The binder covers a mostly helical surface of a DUF86 domain-containing protein from Bacillota, where charged and hydrophobic side chains lie side by side. It is a nanobody, numbered sequentially along its chain, with binding loops CDR1, CDR2 and CDR3. All structures and outcomes here come from computed predictions, not measurements.

Target: MKEHERNARILSSIISYCEQIDTTVRHFGKEYKIFLNNPIYRNAVSLCILQIGEQVGHLSDNFKLLHKEIPWRDIKLMRNIVAHRYGTVDHSITWDVVENDIPALEAFCRNILKKES

Starting nanobody: DVQLVESGGGLVQAGGSLRVSCAASGRTDDIAATGWFRQAPGKEREFVAAIRWSTDSTYYADSVKGRFTISRDSAKNTVYLQMNSLKPEDTAVYYCAATEYVSLNDEKVLKHADYWGQGTQVTVSS

In silico complex, binder last:
Amino acid sequence: MKEHERNARILSSIISYCEQIDTTVRHFGKEYKIFLNNPIYRNAVSLCILQIGEQVGHLSDNFKLLHKEIPWRDIKLMRNIVAHRYGTVDHSITWDVVENDIPALEAFCRNILKKES
Amino acid sequence: DVQLVESGGGLVQAGGSLRVSCAASGRTDDIAATGWFRQAPGKEREFVAAIRWSTDSTYYADSVKGRFTISRDSAKNTVYLQMNSLKPEDTAVYYCAATEYVSLNDEKVLKHADYWGQGTQVTVSS
């Protein structure tokens, strides 16, 4: 019960960060050149990616076992693209995450919440 | 950080088999994928095989499909490349590589590597 409610709140938070990324993209423009040339745009997206990684780390192990089809480890490690320890962030990789991974992640989370409601 | 150490290289006859190993140590919880590249003298380093740690999904260059098998021992943080039906053109230094991130939807898991090993020589004689 409490674990189920906590996991649902975590998924809702992840969805919220995905929606914030989408809102940011619609505001500034869906083009890599715009993203590359605007640090405010990049910082807004990067913060959301960091938070998504943190939220995934709070999901219970039992929950992740129930949803083995989702690459939870890869989602958790998504933050590494913006938290690089030995060099500068490769903005083209961040943009690939925005275009390809964020929509997939949002769909994963929404499908889980729909089935378990 | 992450350290990668290759082993198992050597000299082998054409048609033979060899297994190379890559042991990872350090912050291995940050590894998303491990794989192998190779570089023959005078040539560019080329992708050989990769394994995604989350799913154990495997990926191969066309030149090695059906002959090479990548696998992982998660308990030892070690990745293996079993090389069968070896040809002289497989002669190269084989480098282990690892990355801290892979795309959720991308089958090209090692476009950019964050960590590299020192390499191990594989020589296939005719």
């Amino acid at each position: 019960m409490k674990e189920h409610e906590r996991n649902a709140r975590i998924l809702s938070s992840i969805i919220s960060y995905c929606e914030q990324i989408d809102t940011t993209v619609r505001h500034f423009g869906k083009e890599y050149k715009i993203f590359l040339n605007n640090p405010i745009y990049r910082n807004a997206v990067s913060l959301c990616i960091l938070q998504i990684g943190e939220q995934v780390g709070h999901l219970s192990d039992n929950f992740k076992l129930l949803h083995k089809e989702i690459p939870w480890r890869d989602i958790k490690l998504m933050r590494n693209i913006v938290a690089h320890r030995y060099g500068t962030v490769d903005h083209s990789i961040t943009w690939d995450v925005v275009e390809n991974d964020i929509p997939a992640l949002e769909a994963f989370c929404r499908n889980i919440l729909k089935k378990e409601s | 950080d992450v350290q990668l150490v290759e082993s198992g290289g050597g000299l082998v006859q054409a048609g033979g088999s060899l297994r190379v190993s890559c042991a990872a140590s350090g912050r291995t919880d940050d590894i998303a994928a491990t794989g192998w590249f190779r570089q023959a003298p005078g040539k560019e380093r080329e992708f050989v095989a990769a394994i995604r740690w989350s799913t154990d999904s495997t990926y191969y260059a066309d030149s090695v499909k059906g002959r090479f098998t990548i696998s992982r021992d998660s308990a030892k943080n070690t990745v293996y490349l079993q090389m069968n039906s070896l040809k002289p053109e497989d002669t190269a230094v084989y480098y282990c590589a690892a990355t801290e991130y892979v795309s959720l939807n991308d089958e090209k898991v090692l476009k950019h590597a964050d960590y590299w090993g020192q390499g191990t020589q594989v020589t296939v004689s005719s």

Each round alters the parent, the best design so far. Changes always refer to the binder.

## Round 1

Is I31L/V102G/S103N/N105V predicted to lose affinity for the target?

Result: Yes, predicted affinity falls. In CDR3, G102 trades packing against target D74 for a backbone hydrogen bond to target L77. Binder positions 101 and 103 lose their hydrogen bonds to target D101, which new contacts from V105 apparently cannot offset. In CDR1, L31 keeps the backbone bond to target R73.

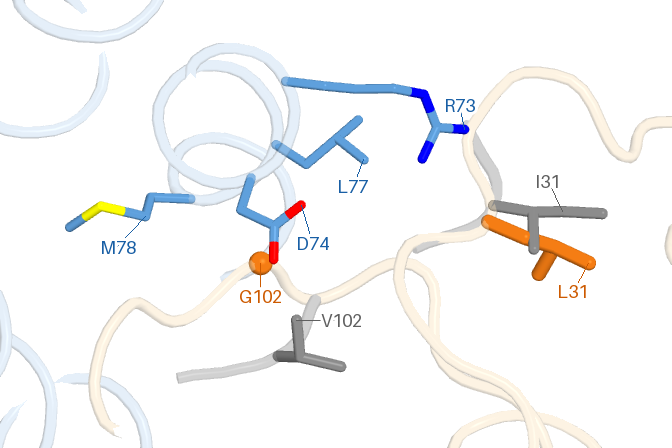
V102G and I31L near target R73, D74, L77 and M78, with old side chains gray, new ones orange and target residues blue. Each close-up shows one of several predicted models, with close polar atoms joined by dashes; some don't hold up in repeat predictions, and the text doesn't count them.

## Round 2

Would T99A/D106E/L110G/A113V be expected to bind better or worse than the parent?

Result: Neither; the prediction is about the same. None of these CDR3 positions holds the target steadily, though V113 now grazes target R85. Binder D114 gains a salt bridge to that arginine, while V102 and L104 stop packing against target D74. The starting design remains the parent.

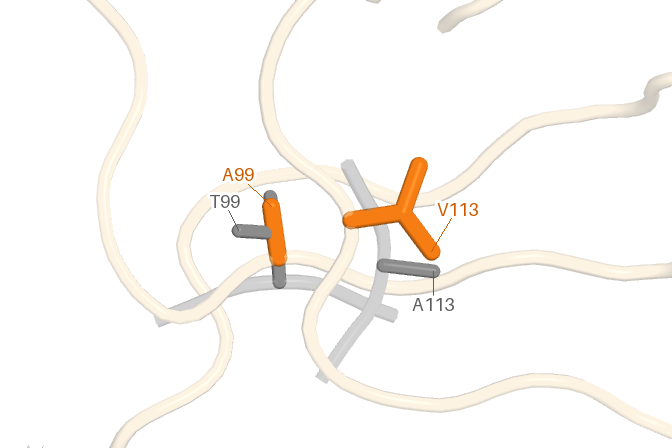
A113V and T99A, with no target residue close enough to draw.

## Round 3

How does A32V/D114N alter the modelled interaction?

Result: It is enhanced, and this becomes the parent. In CDR1, A32 hardly reaches the target, whereas the larger valine packs against target D74, plausibly filling a gap. N114 in CDR3 makes no lasting contact. Binder R52 and T55 gain packing on target P71, though two hydrogen bonds to target D101 disappear. Neither change is tested alone.

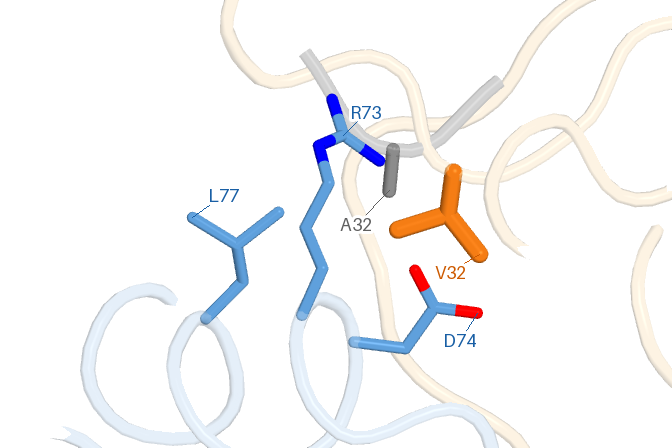
A32V beside target R73, D74 and L77.

## Round 4

Should D30H/R52F be considered a predicted gain in binding?

Result: No, it is a large loss. In CDR1, H30 keeps a hydrogen bond to target N80 and exchanges packing on target L77 for contacts with R85. In CDR2, R52 packs on target P71 and forms a salt bridge with D74, while phenylalanine does neither. Losing that charge pair is a likely cost.

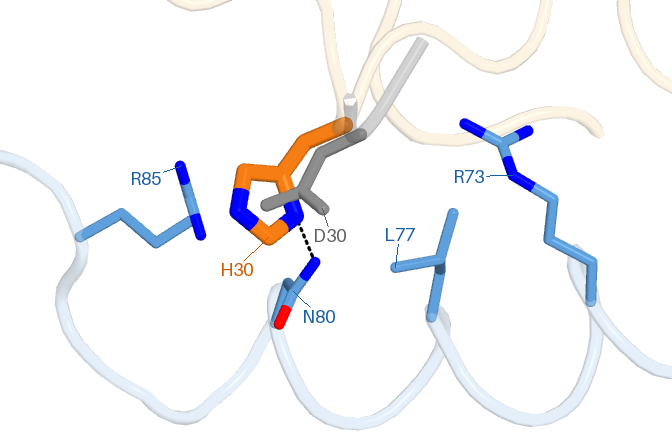
D30H among target R73, L77, N80 and R85.

## Round 5

Does D29S/Y101L/L104D/K111Y lose predicted affinity?

Result: Yes, heavily, and no reliable pose emerges. In the parent, L104 rests against target I75, D101 and L105, so aspartate would put a negative charge beside hydrophobic residues and another acid. The changes also remove the K111 salt bridge to target D96, replace the Y101 ring on target I93, and alter D29, whose backbone bonds to target R73.

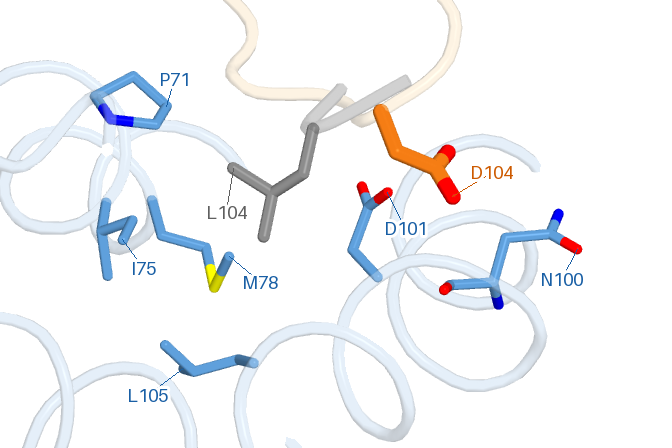
L104D laid onto the parent's pose, near target I75, M78, D101 and L105.

## Round 6

Should D29R/I31Q/V32Y/V102N bind better or worse in the model?

Result: Much worse. Positions 29 and 31 lose both backbone hydrogen bonds to target R73, and Y32 lacks valine's packing on target D74, suggesting that CDR1 has shifted. N102 hydrogen-bonds to target D74 but gives up hydrophobic contact with L77 and M78.

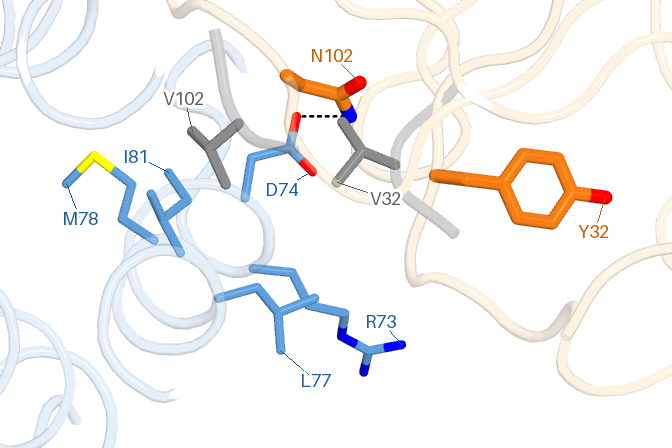
V102N and V32Y near target R73, D74, L77 and M78.

## Round 7

What does R52L/E100N/V102D/K108I do to the predicted interaction?

Result: It is greatly diminished, with no dependable pose. Leucine cannot replace the R52 salt bridge to target D74, and D102 would put a like charge where valine packs against that same acid. E100 and K108 have no stable contacts to lose.

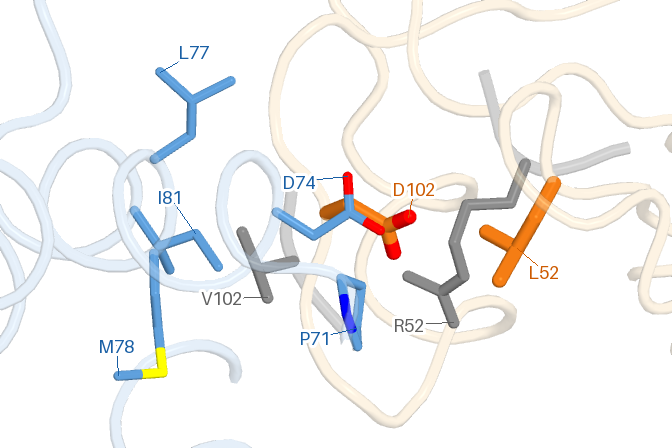
V102D and R52L around target P71, D74, L77 and M78.

## Round 8

Does T99A/L110G count as a computed gain in binding?

Result: Yes, and it becomes the parent. Neither CDR3 position has steady target contact before or after, so the effect is probably indirect, through loop shape. Binder Y101 and S103 regain their hydrogen bonds to target D101, while V102 loses packing. The same pair appeared in the neutral round 2, with other changes and another parent, so context seems to matter.

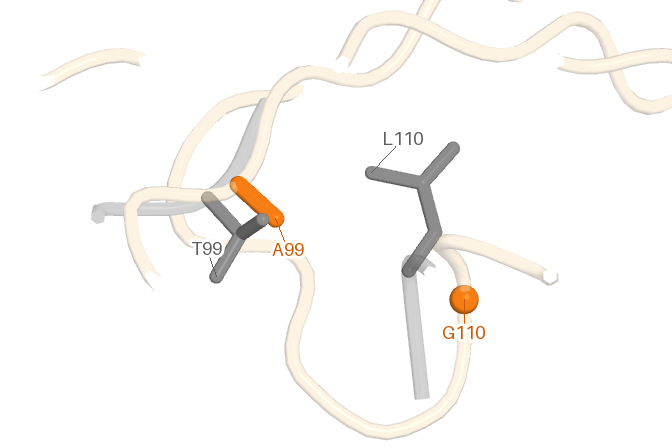
T99A and L110G, with no target residue within drawing range.

## Round 9

Is S54E/Y101F expected to lose affinity?

Result: Yes, by a wide margin, and its pose is uncertain. S54 in CDR2 hydrogen-bonds to target D74, which glutamate would tend to repel. Y101 lies against target I81, I93 and V97 and hydrogen-bonds to D101; phenylalanine keeps the ring but lacks the hydroxyl. Either change could explain the loss.

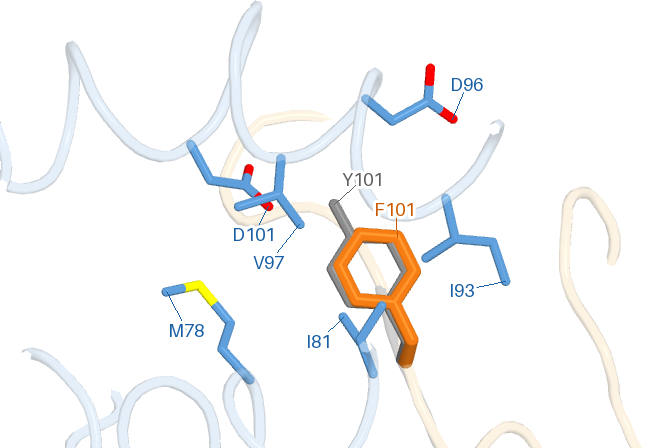
Y101F among target I81, I93, V97 and D101.

## Round 10

Would D29E/S54G be predicted to bind better or worse than the parent?

Result: Worse. E29 preserves the backbone bond to target R73. Glycine, however, loses the serine's hydrogen bond to target D74, and nearby binder R52 stops packing on target P71 and D74. This points to a loosened CDR2.

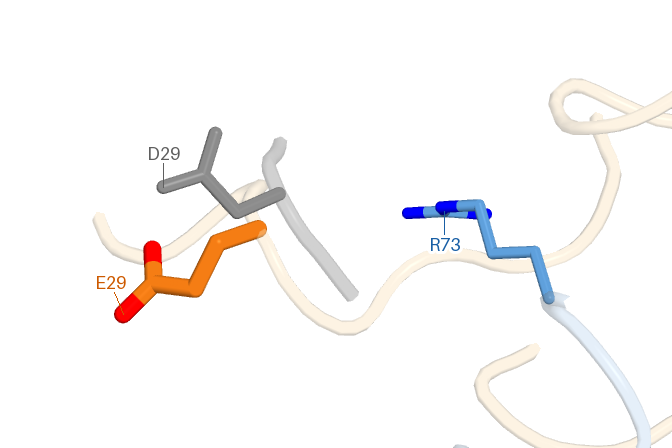
D29E beside target R73.

## Round 11

How does R52N/L104V affect the computed interaction?

Result: It is sharply diminished, and no convincing pose is found. Neutral asparagine cannot form the salt bridge to target D74. Valine is still hydrophobic but may be too short to fill leucine's place against target P71, I75 and M78.

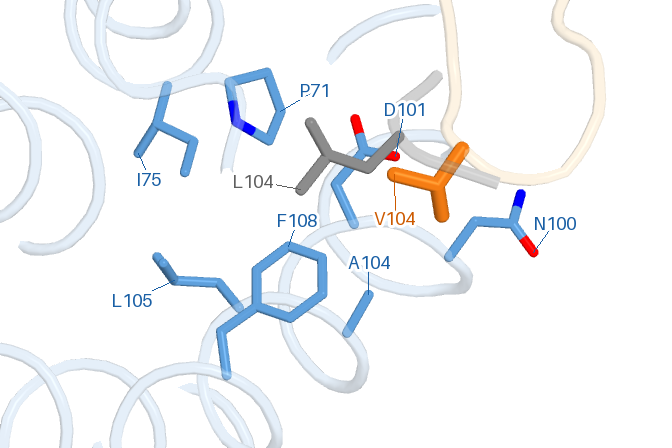
L104V near target P71, I75, D101 and L105.

## Round 12

Should I31V/V102I/H112Y/A113V be considered a gain in predicted binding?

Result: Yes, and it is the new parent. In CDR3, H112 hydrogen-bonds to target D96; tyrosine keeps such a bond and adds packing on target I93 and D96, suiting a spot that is both hydrophobic and acidic. V31 retains the backbone bond to target R73, and positions 102 and 113 remain without firm contacts. Y112 is the likeliest contributor, though it is not isolated.

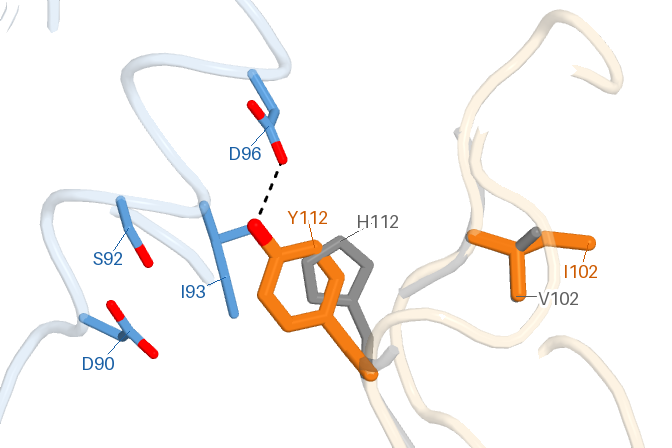
H112Y and V102I, with target D90, S92, I93 and D96.

## Round 13

Does T28Y/L104H lose affinity in the model?

Result: Yes, a great deal. H104 keeps the backbone bond to target D101 and touches target A104, but loses leucine's packing on target I75 and M78. A polar ring seems ill suited to this hydrophobic patch. In CDR1, position 28 goes from brushing target R73 to no steady contact.

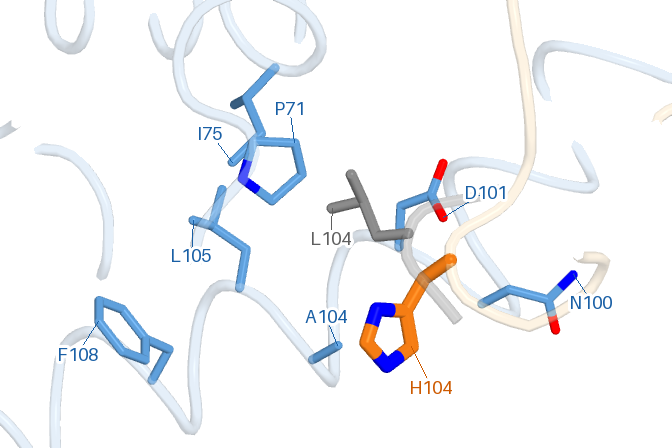
L104H near target I75, D101, A104 and L105.

## Round 14

Is V31I/V32A/K108Y/Y112H expected to bind better or worse?

Result: Far worse. Three changes restore starting residues. A32 loses the packing on target D74, H112 keeps its hydrogen bond to target D96 but no longer packs on it, and I31 retains its backbone bond. Y108 adds contact with target N100. The loss fits useful roles for V32 and Y112 without separating them.

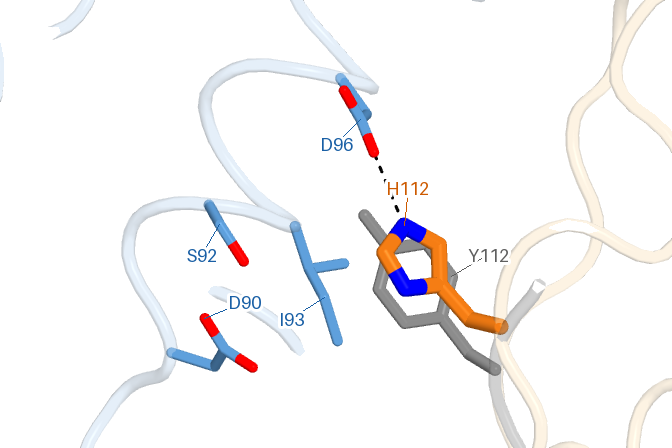
Y112H beside target D90, S92, I93 and D96.

## Round 15

How does S103N/K108T alter the predicted interaction?

Result: It is diminished. N103 loses serine's hydrogen bond to target D101, as in round 1, suggesting that the short hydroxyl side chain fits better than an amide. Position 108 only skims the target with either residue.

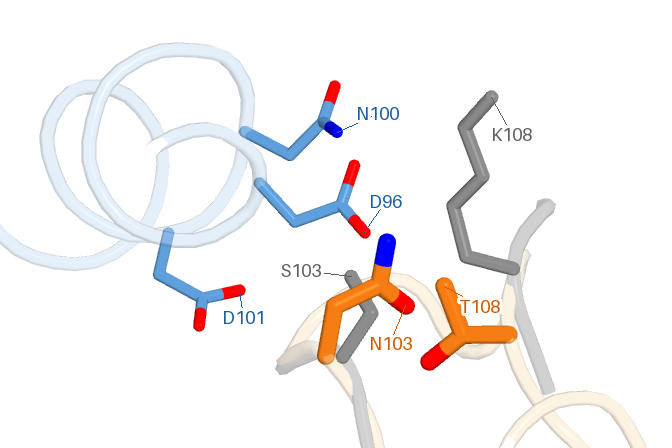
S103N and K108T near target D96, N100 and D101.

## Round 16

Is V32R/T55Y a predicted gain in binding?

Result: No, it is a substantial loss. R32 packs on target D74 and L77 and hydrogen-bonds to their backbone. In CDR2, Y55 leaves threonine's site on target E69 and P71 for K68 and W72, and binder S54 loses its bond to target D74. The bulkier side chains may displace the loops despite their new contacts.

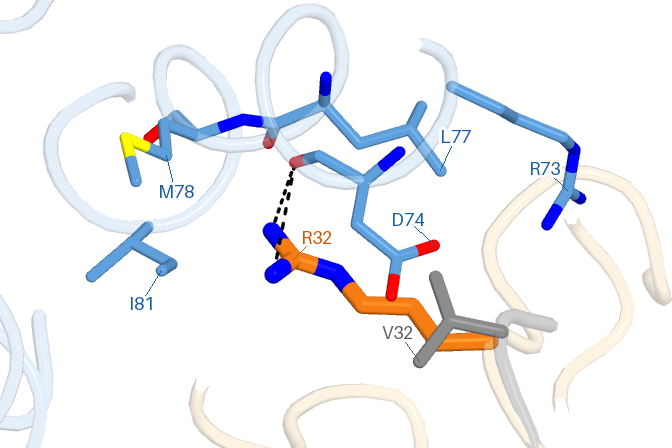
V32R among target R73, D74, L77 and M78.

## Round 17

Does T28R/Y112I lose predicted affinity?

Result: Yes, it does. I112 still packs on target I93 but loses both packing and hydrogen bonding with target D96, so hydrophobic bulk alone appears insufficient. R28, like threonine, only grazes target R73.

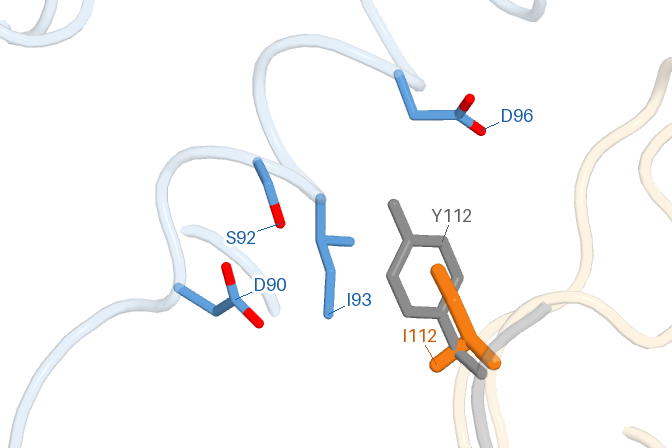
Y112I near target D90, S92, I93 and D96.

## The best design

The round 12 design is best overall, with a confidently modelled interface and far better predicted binding than the start. It carries I31V/A32V/T99A/V102I/L110G/H112Y/A113V/D114N.

Final nanobody: DVQLVESGGGLVQAGGSLRVSCAASGRTDDVVATGWFRQAPGKEREFVAAIRWSTDSTYYADSVKGRFTISRDSAKNTVYLQMNSLKPEDTAVYYCAAAEYISLNDEKVGKYVNYWGQGTQVTVSS

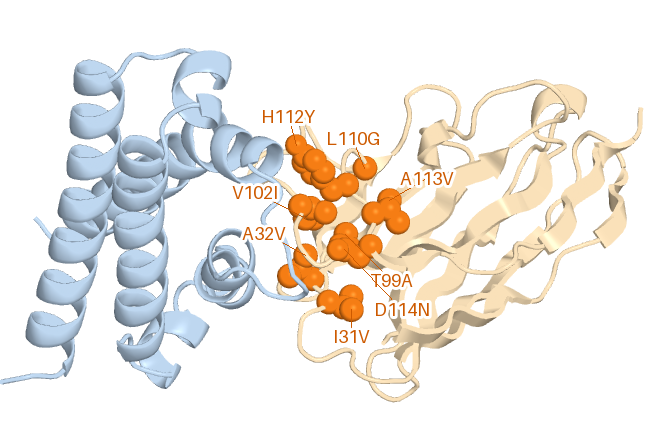
The whole final complex, with the target pale blue, the binder pale orange and side chains that differ from the start as orange spheres.

## What this target wants

Because changes came in groups, each preference is an inference. Around target D74, the predictions favor binder R52 for a salt bridge, S54 for a hydrogen bond and a compact hydrophobic V32. Binder T55 rests on target E69 and P71, while the CDR1 backbone at 29 and 31 holds target R73.

In CDR3, they favor leucine at 104 against target I75 and M78, and serine at 103 for target D101. Tyrosines at 101 and 112 pack on target I93 while hydrogen-bonding to target D101 and D96, respectively. Binder D30 and K111 add salt bridges to target R85 and D96.

The predictions argue against removing the charge at 52, placing acids near target D74 or D101, crowding positions 32 and 55, shortening 104 or making it polar, and dropping the hydroxyls at 54, 101, 103 and 112.